The target is a DUF309 domain-containing protein from Nitratifractor.

Target sequence: MPRENEDLDGALRAFCHCLSRGEFFEAHEVLEEAWHPLRRRNDPLASPVKGLINAAIAFEHLRRKRPKSRRVAAMAMEGYLKRIRREKRLDAAYELVESLRRSWEI

Starting minibinder sequence: MTLEELLEAGDEELIDDLVEIALEASEDDISSAFKAVKRIAKKLGVDYEDLEEYALEIWFKAADDVDGEEEAREIVLEVIEE

Modelled complex:
């Protein structure tokens, strides 16, 4: 991927695109690329972005419908919920994740 | 031998590998857990998706909270008993 995927706003758009298509594993991959530089510089957005990555993993496991899928998804979702931070840049991602939570009943 | 049989037997190699996942949960991205699962599943001949479920439960329990190998091992053993 070009350096644009390391740009947080671009990565968030790609993340939302992947979520909308049910491509949850891919959603985590695109956002993780933008997360690394945030982590390296101790950016305050690193924590809520990690939360969004965890939400994508939760939905991926719900999609798989395996015996422990709900347990794993619940733990990942807890990782998302505990990292929610009011941030305008993240509003679209939060709205989509919350919509998906309603659809997947988690 | 299935994953469940290895876990019930307390296979030392499997437990050590899972402890390593727990120890890295606070420092690494979740991709490190996926890579470890692929390596372990191939090595032990167990089902990837079954192992991944245990590994991720360990990962999420250990994230930001593990302070050493003893604590990591406690998390692993707790998850195994589920």
């Amino acid at each position: 991927m070009p350096r644009e995927n390391e740009d947080l706003d671009g990565a968030l758009r790609a993340f939302c695109h992947c979520l909308s298509r049910g491509e949850f594993f891919e959603a985590h991959e695109v956002l993780e690329e933008a997360w690394h530089p945030l982590r390296r510089r101790n950016d305050p957005l690193a924590s809520p972005v990690k939360g969004l990555i965890n939400a994508a993993i939760a939905f991926e496991h719900l999609r798989r419908k395996r015996p422990k899928s709900r347990r794993v998804a619940a733990m990942a979702m807890e990782g998302y919920l505990k990292r929610i931070r009011r941030e305008k840049r993240l509003d679209a991602a939060y709205e989509l994740v919350e919509s998906l939570r309603r659809s997947w009943e988690i | 031998m299935t994953l469940e049989e290895l876990l019930e037997a307390g296979d030392e190699e499997l437990i050590d590998d899972l402890v390593e996942i727990a120890l890295e949960a606070s420092e690494d991205d979740i991709s490190s857990a996926f890579k470890a699962v692929k390596r372990i599943a191939k090595k032990l001949g167990v089902d990837y998706e079954d192992l991944e479920e245990y590994a991720l439960e360990i990962w999420f329990k250990a994230a930001d909270d593990v302070d050493g190998e003893e604590e990591a091992r406690e998390i692993v053993l707790e998850v195994i008993e589920e």

All structures here are computed, so every effect on binding is a prediction rather than a measurement.

The binder's loop residue Asp29 lies against target Glu32, Trp35 and His36, and hydrogen-bonds to that histidine. In your view, does Asp29Gly make the binder stick better than the starting design, our first reference?

Yes, predicted binding improves greatly, and this design becomes the reference. Gly29 only grazes those residues. Elsewhere, binder Ala25 gains a backbone hydrogen bond to target Lys50, while binder Tyr54 loses contact with target Lys68. The likely benefit is the removal of a negative charge beside Glu32, though glycine's flexibility may also help the loop settle.

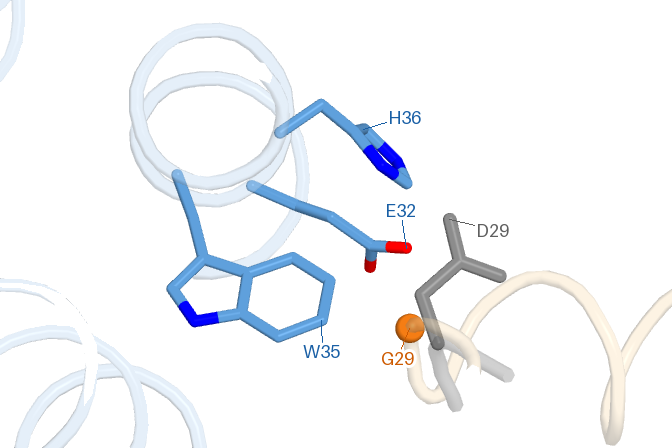
Asp29Gly is shown with the old side chain in gray, the new residue in orange, and target Glu32, Trp35 and His36 in blue. The close-ups each come from a single predicted structure, whose polar contacts are dashed; a bond that most other predictions lack is treated as absent in the text.

In binder helix 4, Glu57 forms salt bridges with target Lys68 and Arg71 and rests against Arg71 and Met75. Does the Glu57Met design gain or lose affinity?

It gains predicted affinity, so the reference now carries both Asp29Gly and Glu57Met. Met57 nestles against target Arg71, Val72 and Met75. Binder Tyr54 regains its contact with Lys68, and binder Glu27 adds a backbone hydrogen bond to target Arg39. Covering this nonpolar patch seems to be worth more than the salt bridges.

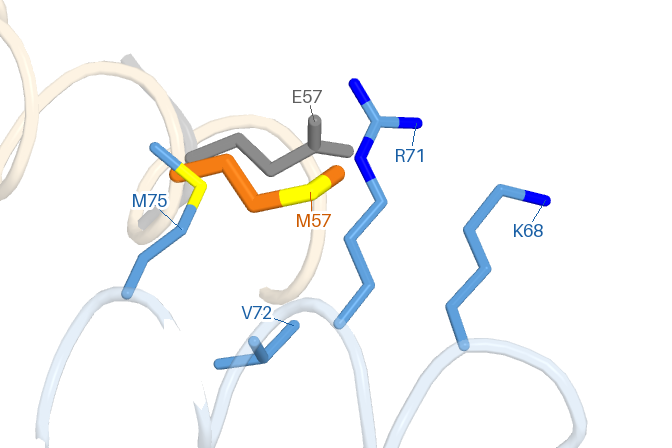
Glu57Met is shown with target Lys68, Arg71, Val72 and Met75.

Ala63, in binder helix 4, only brushes target Lys50 and Arg83. If Ala63Ile were built, would it beat the reference?

Probably not; it is predicted to fall far short. Ile63 makes the same faint contacts, so they do not explain the loss. A bulky, β-branched residue may fit this helix less well than alanine.

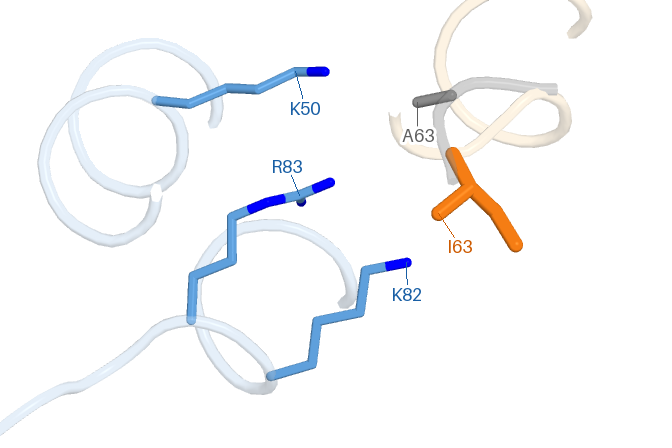
Ala63Ile is shown with target Lys50, Lys82 and Arg83.

Phe34, in binder helix 3, sits against target Phe25, His28 and Ile57. Does Phe34Tyr affect binding?

It doesn't appear to in the models, and the reference keeps phenylalanine. Tyr34 still meets Phe25 and Ile57 and hydrogen-bonds to target His61, but no longer packs against His28. Binder Ile30 also loses its backbone hydrogen bond to target Glu32. The gains and losses plausibly cancel.

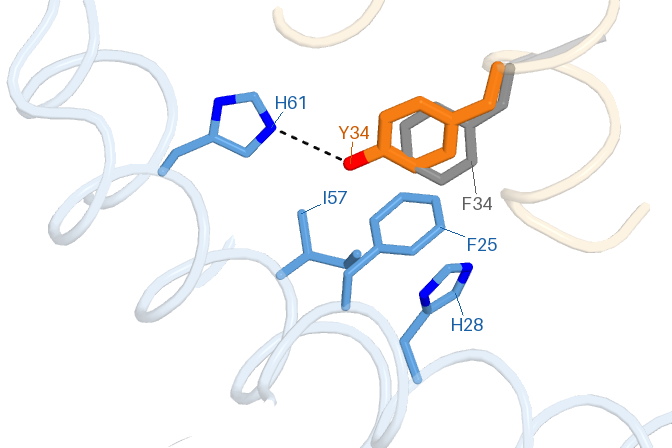
Phe34Tyr is shown with target Phe25, His28, Ile57 and His61.

The binder's loop residue Glu27 has a backbone hydrogen bond to target Arg39. Does Glu27Asp make the binder stick better?

No, predicted binding stays roughly where it was, and the mutation is not kept. Asp27 forms a salt bridge with Arg39 instead, apparently trading one polar contact for another of similar value.

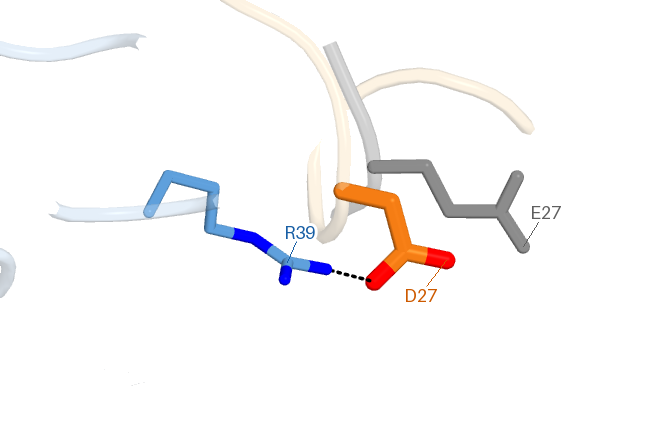
Glu27Asp is shown with target Arg39.

Asp28, in the same binder loop, has only glancing contact with target Trp35 and His36. Does Asp28Trp gain or lose affinity?

It loses a great deal of predicted affinity. Trp28 hardly reaches His36, and other contacts shift: binder Phe34 comes away from target His28 and Ile57, and binder Lys61 from target Met75. The large ring may reshape the loop and unsettle the binder's seating.

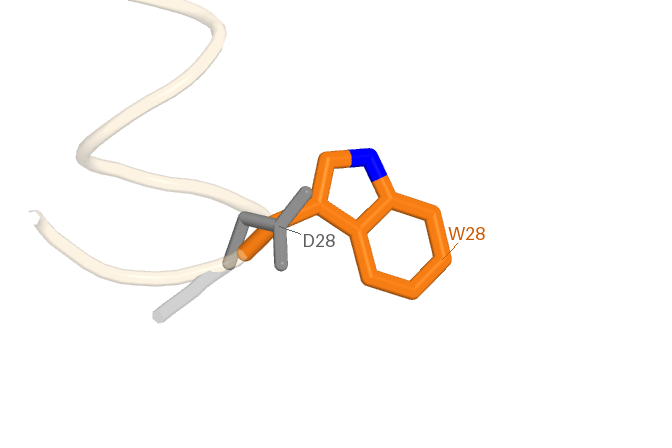
Asp28Trp is shown with the old binder laid onto the new pose and no target residue near enough to draw.

Tyr54, in binder helix 4, leans on target Lys68. Would a Tyr54Lys design outperform the reference?

Probably not; its modeled binding is far weaker. Lys54 puts a positive charge near Lys68, and binder Met57 loses contact with target Val72. Replacing aromatic packing with repulsion is the likely cause.

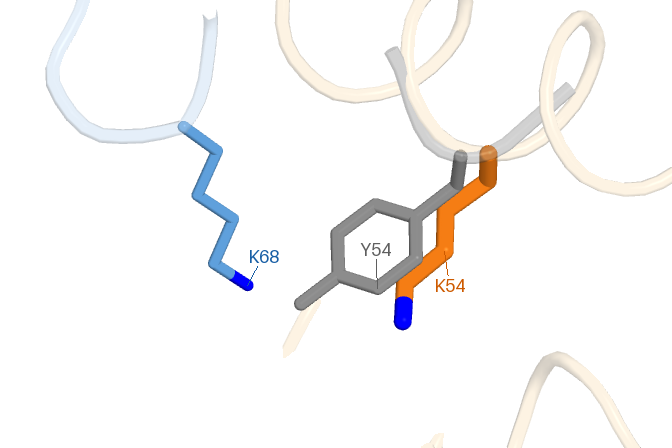
Tyr54Lys is shown with target Lys68.

Leu56, also in binder helix 4, fits against target His61 and Val72. Does Leu56Val affect binding?

It seems to: predicted binding weakens sharply. Val56 keeps both partners and also meets target Ile57, so the contacts offer no clear explanation. Valine is shorter and less favorable in a helix, and either property could matter.

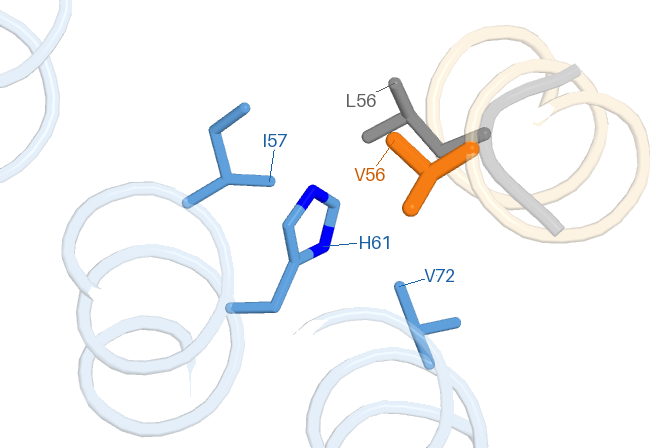
Leu56Val is shown with target Ile57, His61 and Val72.

Val79, in binder helix 5, makes a backbone hydrogen bond to target Arg71. Would you expect Val79Ser to make the binder stick better?

No, it makes predicted binding much worse. Ser79 has no lasting contact with the target, and binder Tyr54 and Lys61 lose their packing against target Lys68 and Met75, respectively. A small polar residue here may withdraw nonpolar support that holds helix 4 in place.

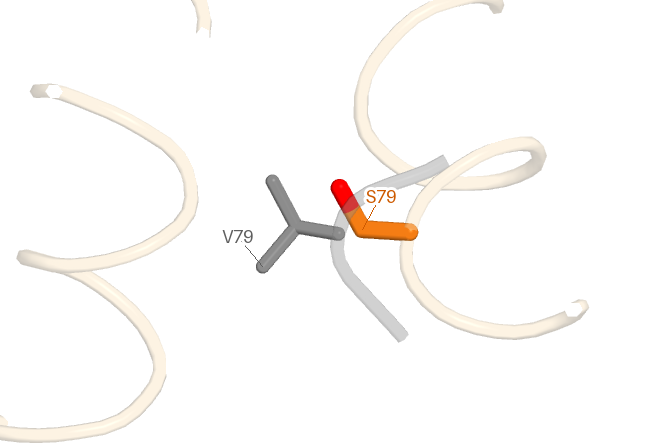
Val79Ser is shown with the old binder overlaid on the new pose and no target residue close enough to draw.

Glu4, in binder helix 1, just skims target Lys68. Does Glu4Gln gain or lose affinity?

Neither; predicted affinity is essentially unchanged, and the reference stands. Gln4 makes no persistent target contact, which suggests that this peripheral charge contributes little.

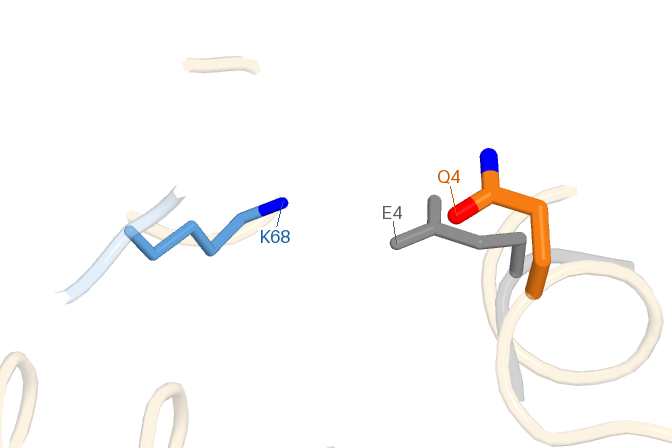
Glu4Gln is shown with target Lys68.

Ser31, in binder helix 3, hydrogen-bonds to target Glu32 through both its backbone and its side chain. If Ser31Leu were built, would it beat the reference?

Probably not; it is expected to fall far short. Leu31 retains the backbone bond but has no hydroxyl to offer the carboxylate. Losing that bond while placing nonpolar bulk beside a charge probably accounts for the drop.

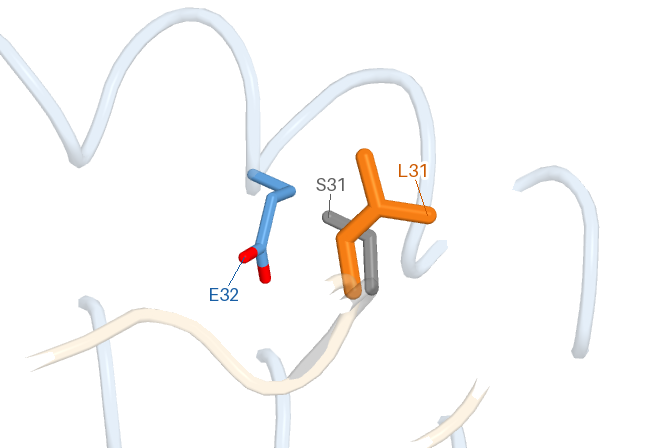
Ser31Leu is shown with target Glu32.

Phe60, in binder helix 4, lies against target Asn54, Ile57, Met75 and Ala76. Does Phe60Leu change how well the binder holds on?

It seems to: modeled binding becomes much weaker. Leu60 keeps the other partners but loses Ile57, and binder Phe34 parts from target His28 and Ile57. The aromatic ring appears to span this largely nonpolar surface in a way leucine cannot.

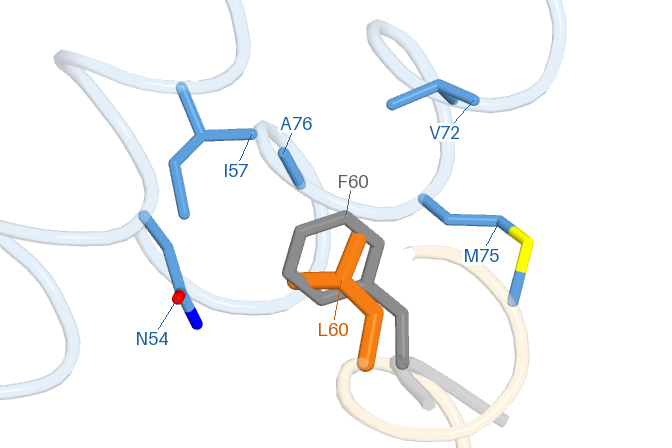
Phe60Leu is shown with target Asn54, Ile57, Val72, Met75 and Ala76.

Glu53, in binder helix 4, rests against target Arg66 and Val72 and forms a salt bridge with the arginine. Does Glu53Asp make the binder stick better?

No, it makes predicted binding worse. Asp53 keeps the salt bridge and touches target Lys68 and Val72. However, binder Glu49 and Asp50 lose their bridges to Arg66, while binder Glu52 gains one. The shorter side chain may draw this network of charges into a less favorable arrangement.

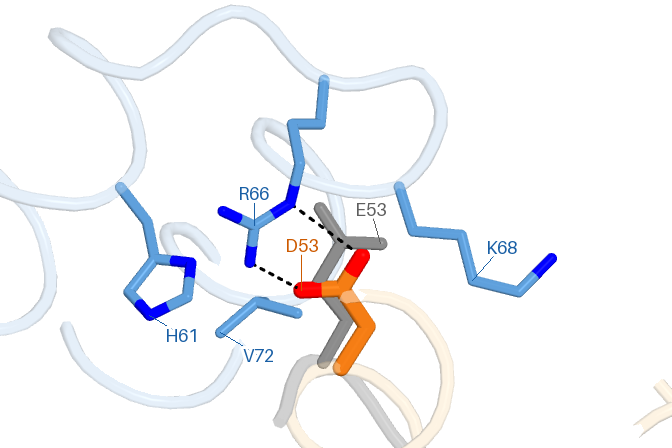
Glu53Asp is shown with target His61, Arg66, Lys68 and Val72.

In the reference, Tyr54 of helix 4 still lies against target Lys68. Does Tyr54Arg gain or lose affinity?

It loses predicted affinity by a wide margin. Arg54 brings a like charge close to Lys68, and binder Lys61 loses contact with target Met75. As with lysine, a cation seems a poor substitute for a neutral ring beside this basic stretch of the target.

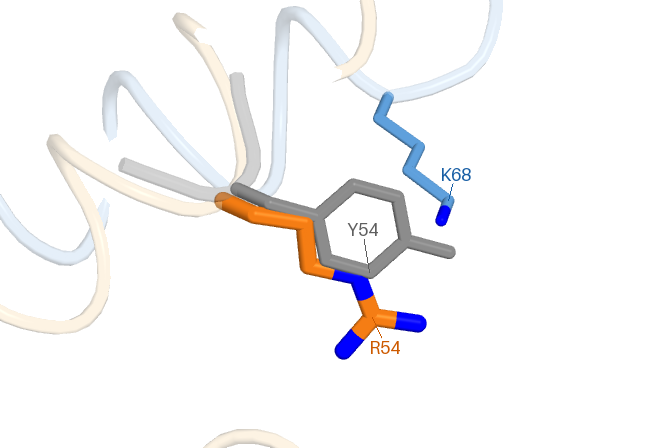
Tyr54Arg is shown with target Lys68.

Binder Val79 links helix 5 to target Arg71 through a backbone hydrogen bond. Would a Val79Ile design beat the reference?

Probably not; the two are predicted to be about even, and valine stays. Ile79 lacks the hydrogen bond and only grazes target Arg71 and Met75. Since serine also loses the bond and fares far worse, the nonpolar side chain is probably what matters here.

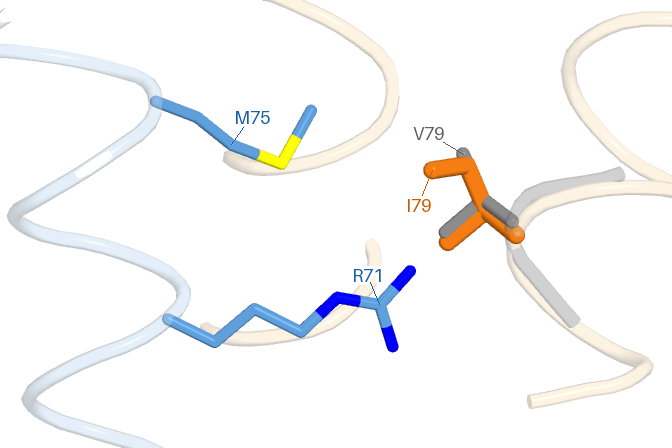
Val79Ile is shown with target Arg71 and Met75.

The binder's loop residue Asp28 sits just within reach of target Trp35 and His36. Does Asp28Phe affect binding?

It seems to: predicted binding weakens greatly. Phe28 gains a backbone hydrogen bond to His36, but binder Phe34 loses target Ile57 and binder Lys61 loses target Met75. Tryptophan brings these same losses, suggesting that aspartate supports a loop shape that large aromatic residues disturb.

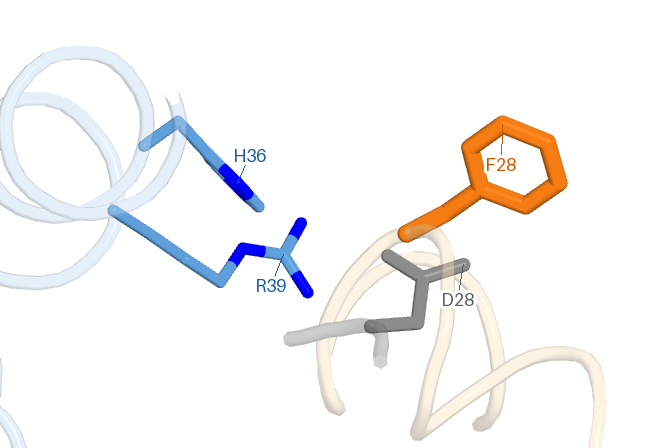
Asp28Phe is shown with target His36 and Arg39.

Both the backbone and the hydroxyl of Ser31, in binder helix 3, bond to target Glu32. Does Ser31Lys make the binder stick better?

No, computed binding is far worse. Despite its opposite charge, Lys31 forms no salt bridge with Glu32 and keeps only the backbone bond, while binder Phe34 loses target Ile57. Together with the leucine result, this points to a need for a small, well-placed hydrogen-bond donor.

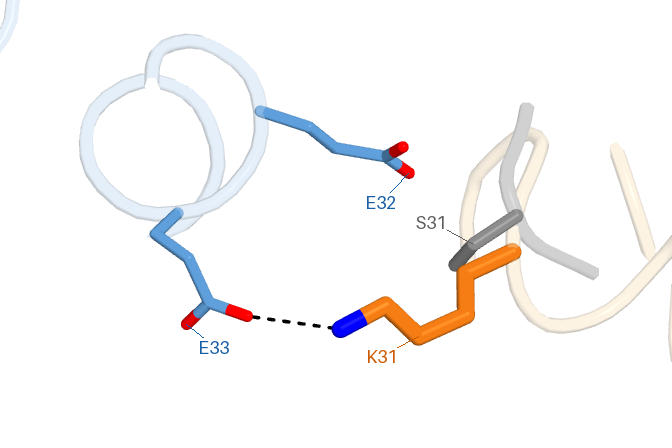
Ser31Lys is shown with target Glu32 and Glu33.

Glu27, in the binder loop, meets target Arg39 through a backbone hydrogen bond. Does Glu27Gly gain or lose affinity?

Neither; modeled affinity is about the same, and the mutation is not carried forward. Gly27 only brushes target Trp35 and Arg39. With glutamate, aspartate and glycine faring alike, neither the charge nor the hydrogen bond seems essential.

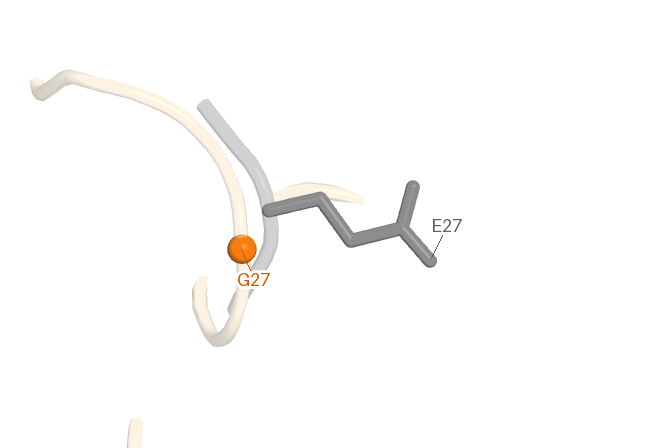
Glu27Gly is shown with no target residue near enough to draw.

Glu53, in binder helix 4, pairs its charge with target Arg66 and also touches target Val72. If Glu53Arg were built, would it beat the reference?

Probably not; it is predicted to fall far short. The modeling finds no reliable bound arrangement, so new contacts cannot be assigned. A reasonable inference is that arginine removes the salt bridge and repels Arg66.

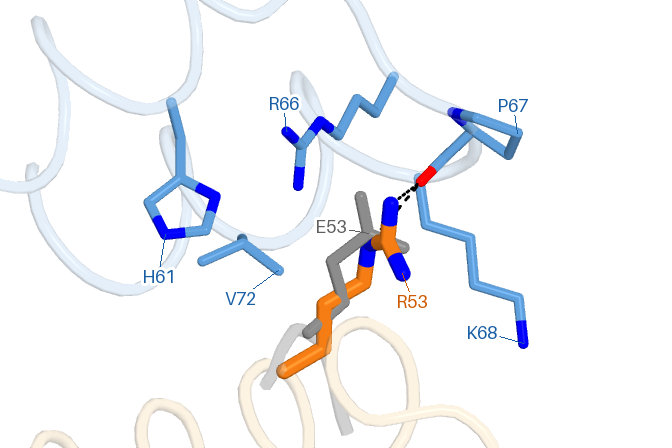
Glu53Arg is shown with target His61, Arg66, Pro67, Lys68 and Val72.

The best design overall carries Asp29Gly and Glu57Met. It is predicted to bind far better than the starting design, and its interface is modeled with confidence.

Final minibinder sequence: MTLEELLEAGDEELIDDLVEIALEASEDGISSAFKAVKRIAKKLGVDYEDLEEYALMIWFKAADDVDGEEEAREIVLEVIEE

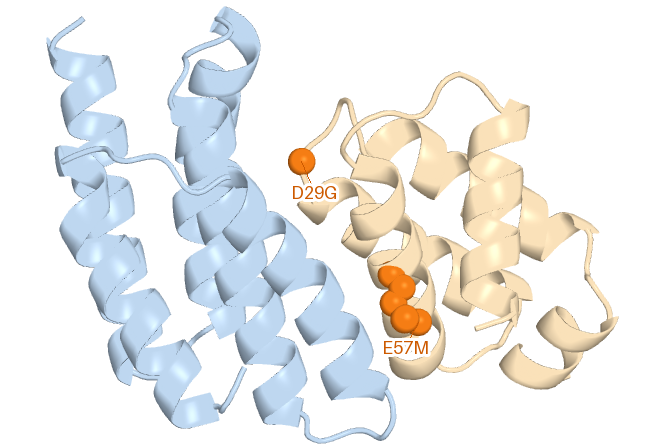
The final complex is shown with the target in pale blue, the binder in pale orange, and Asp29Gly and Glu57Met marked by orange spheres.

The predictions favor a binder that covers the target's nonpolar surface around Ile57, Val72 and Met75. On binder helix 4, that means leucine rather than valine at 56, methionine rather than glutamate at 57, and phenylalanine rather than leucine at 60. Helix 3 extends the coverage to target Phe25 with an aromatic ring at 34, where phenylalanine and tyrosine serve about equally.

Around this core, the models favor residues that suit the target's charges. Near target Glu32, the binder does best with glycine at 29 and a small hydrogen-bonding serine at 31. Target Arg66 is best met by an acidic cluster of binder Glu49, Asp50 and Glu53, with both charge and length apparently counting at 53. Target Lys68 is better matched by the neutral ring of binder Tyr54 than by a cation.

Binder positions 4 and 27 tolerate the mutations tried, and position 79 accepts valine or isoleucine. The predictions argue against large aromatic residues at 28, aspartate at 29, leucine or lysine at 31, positive charges at 53 or 54, isoleucine in place of the small Ala63, and polar serine at 79.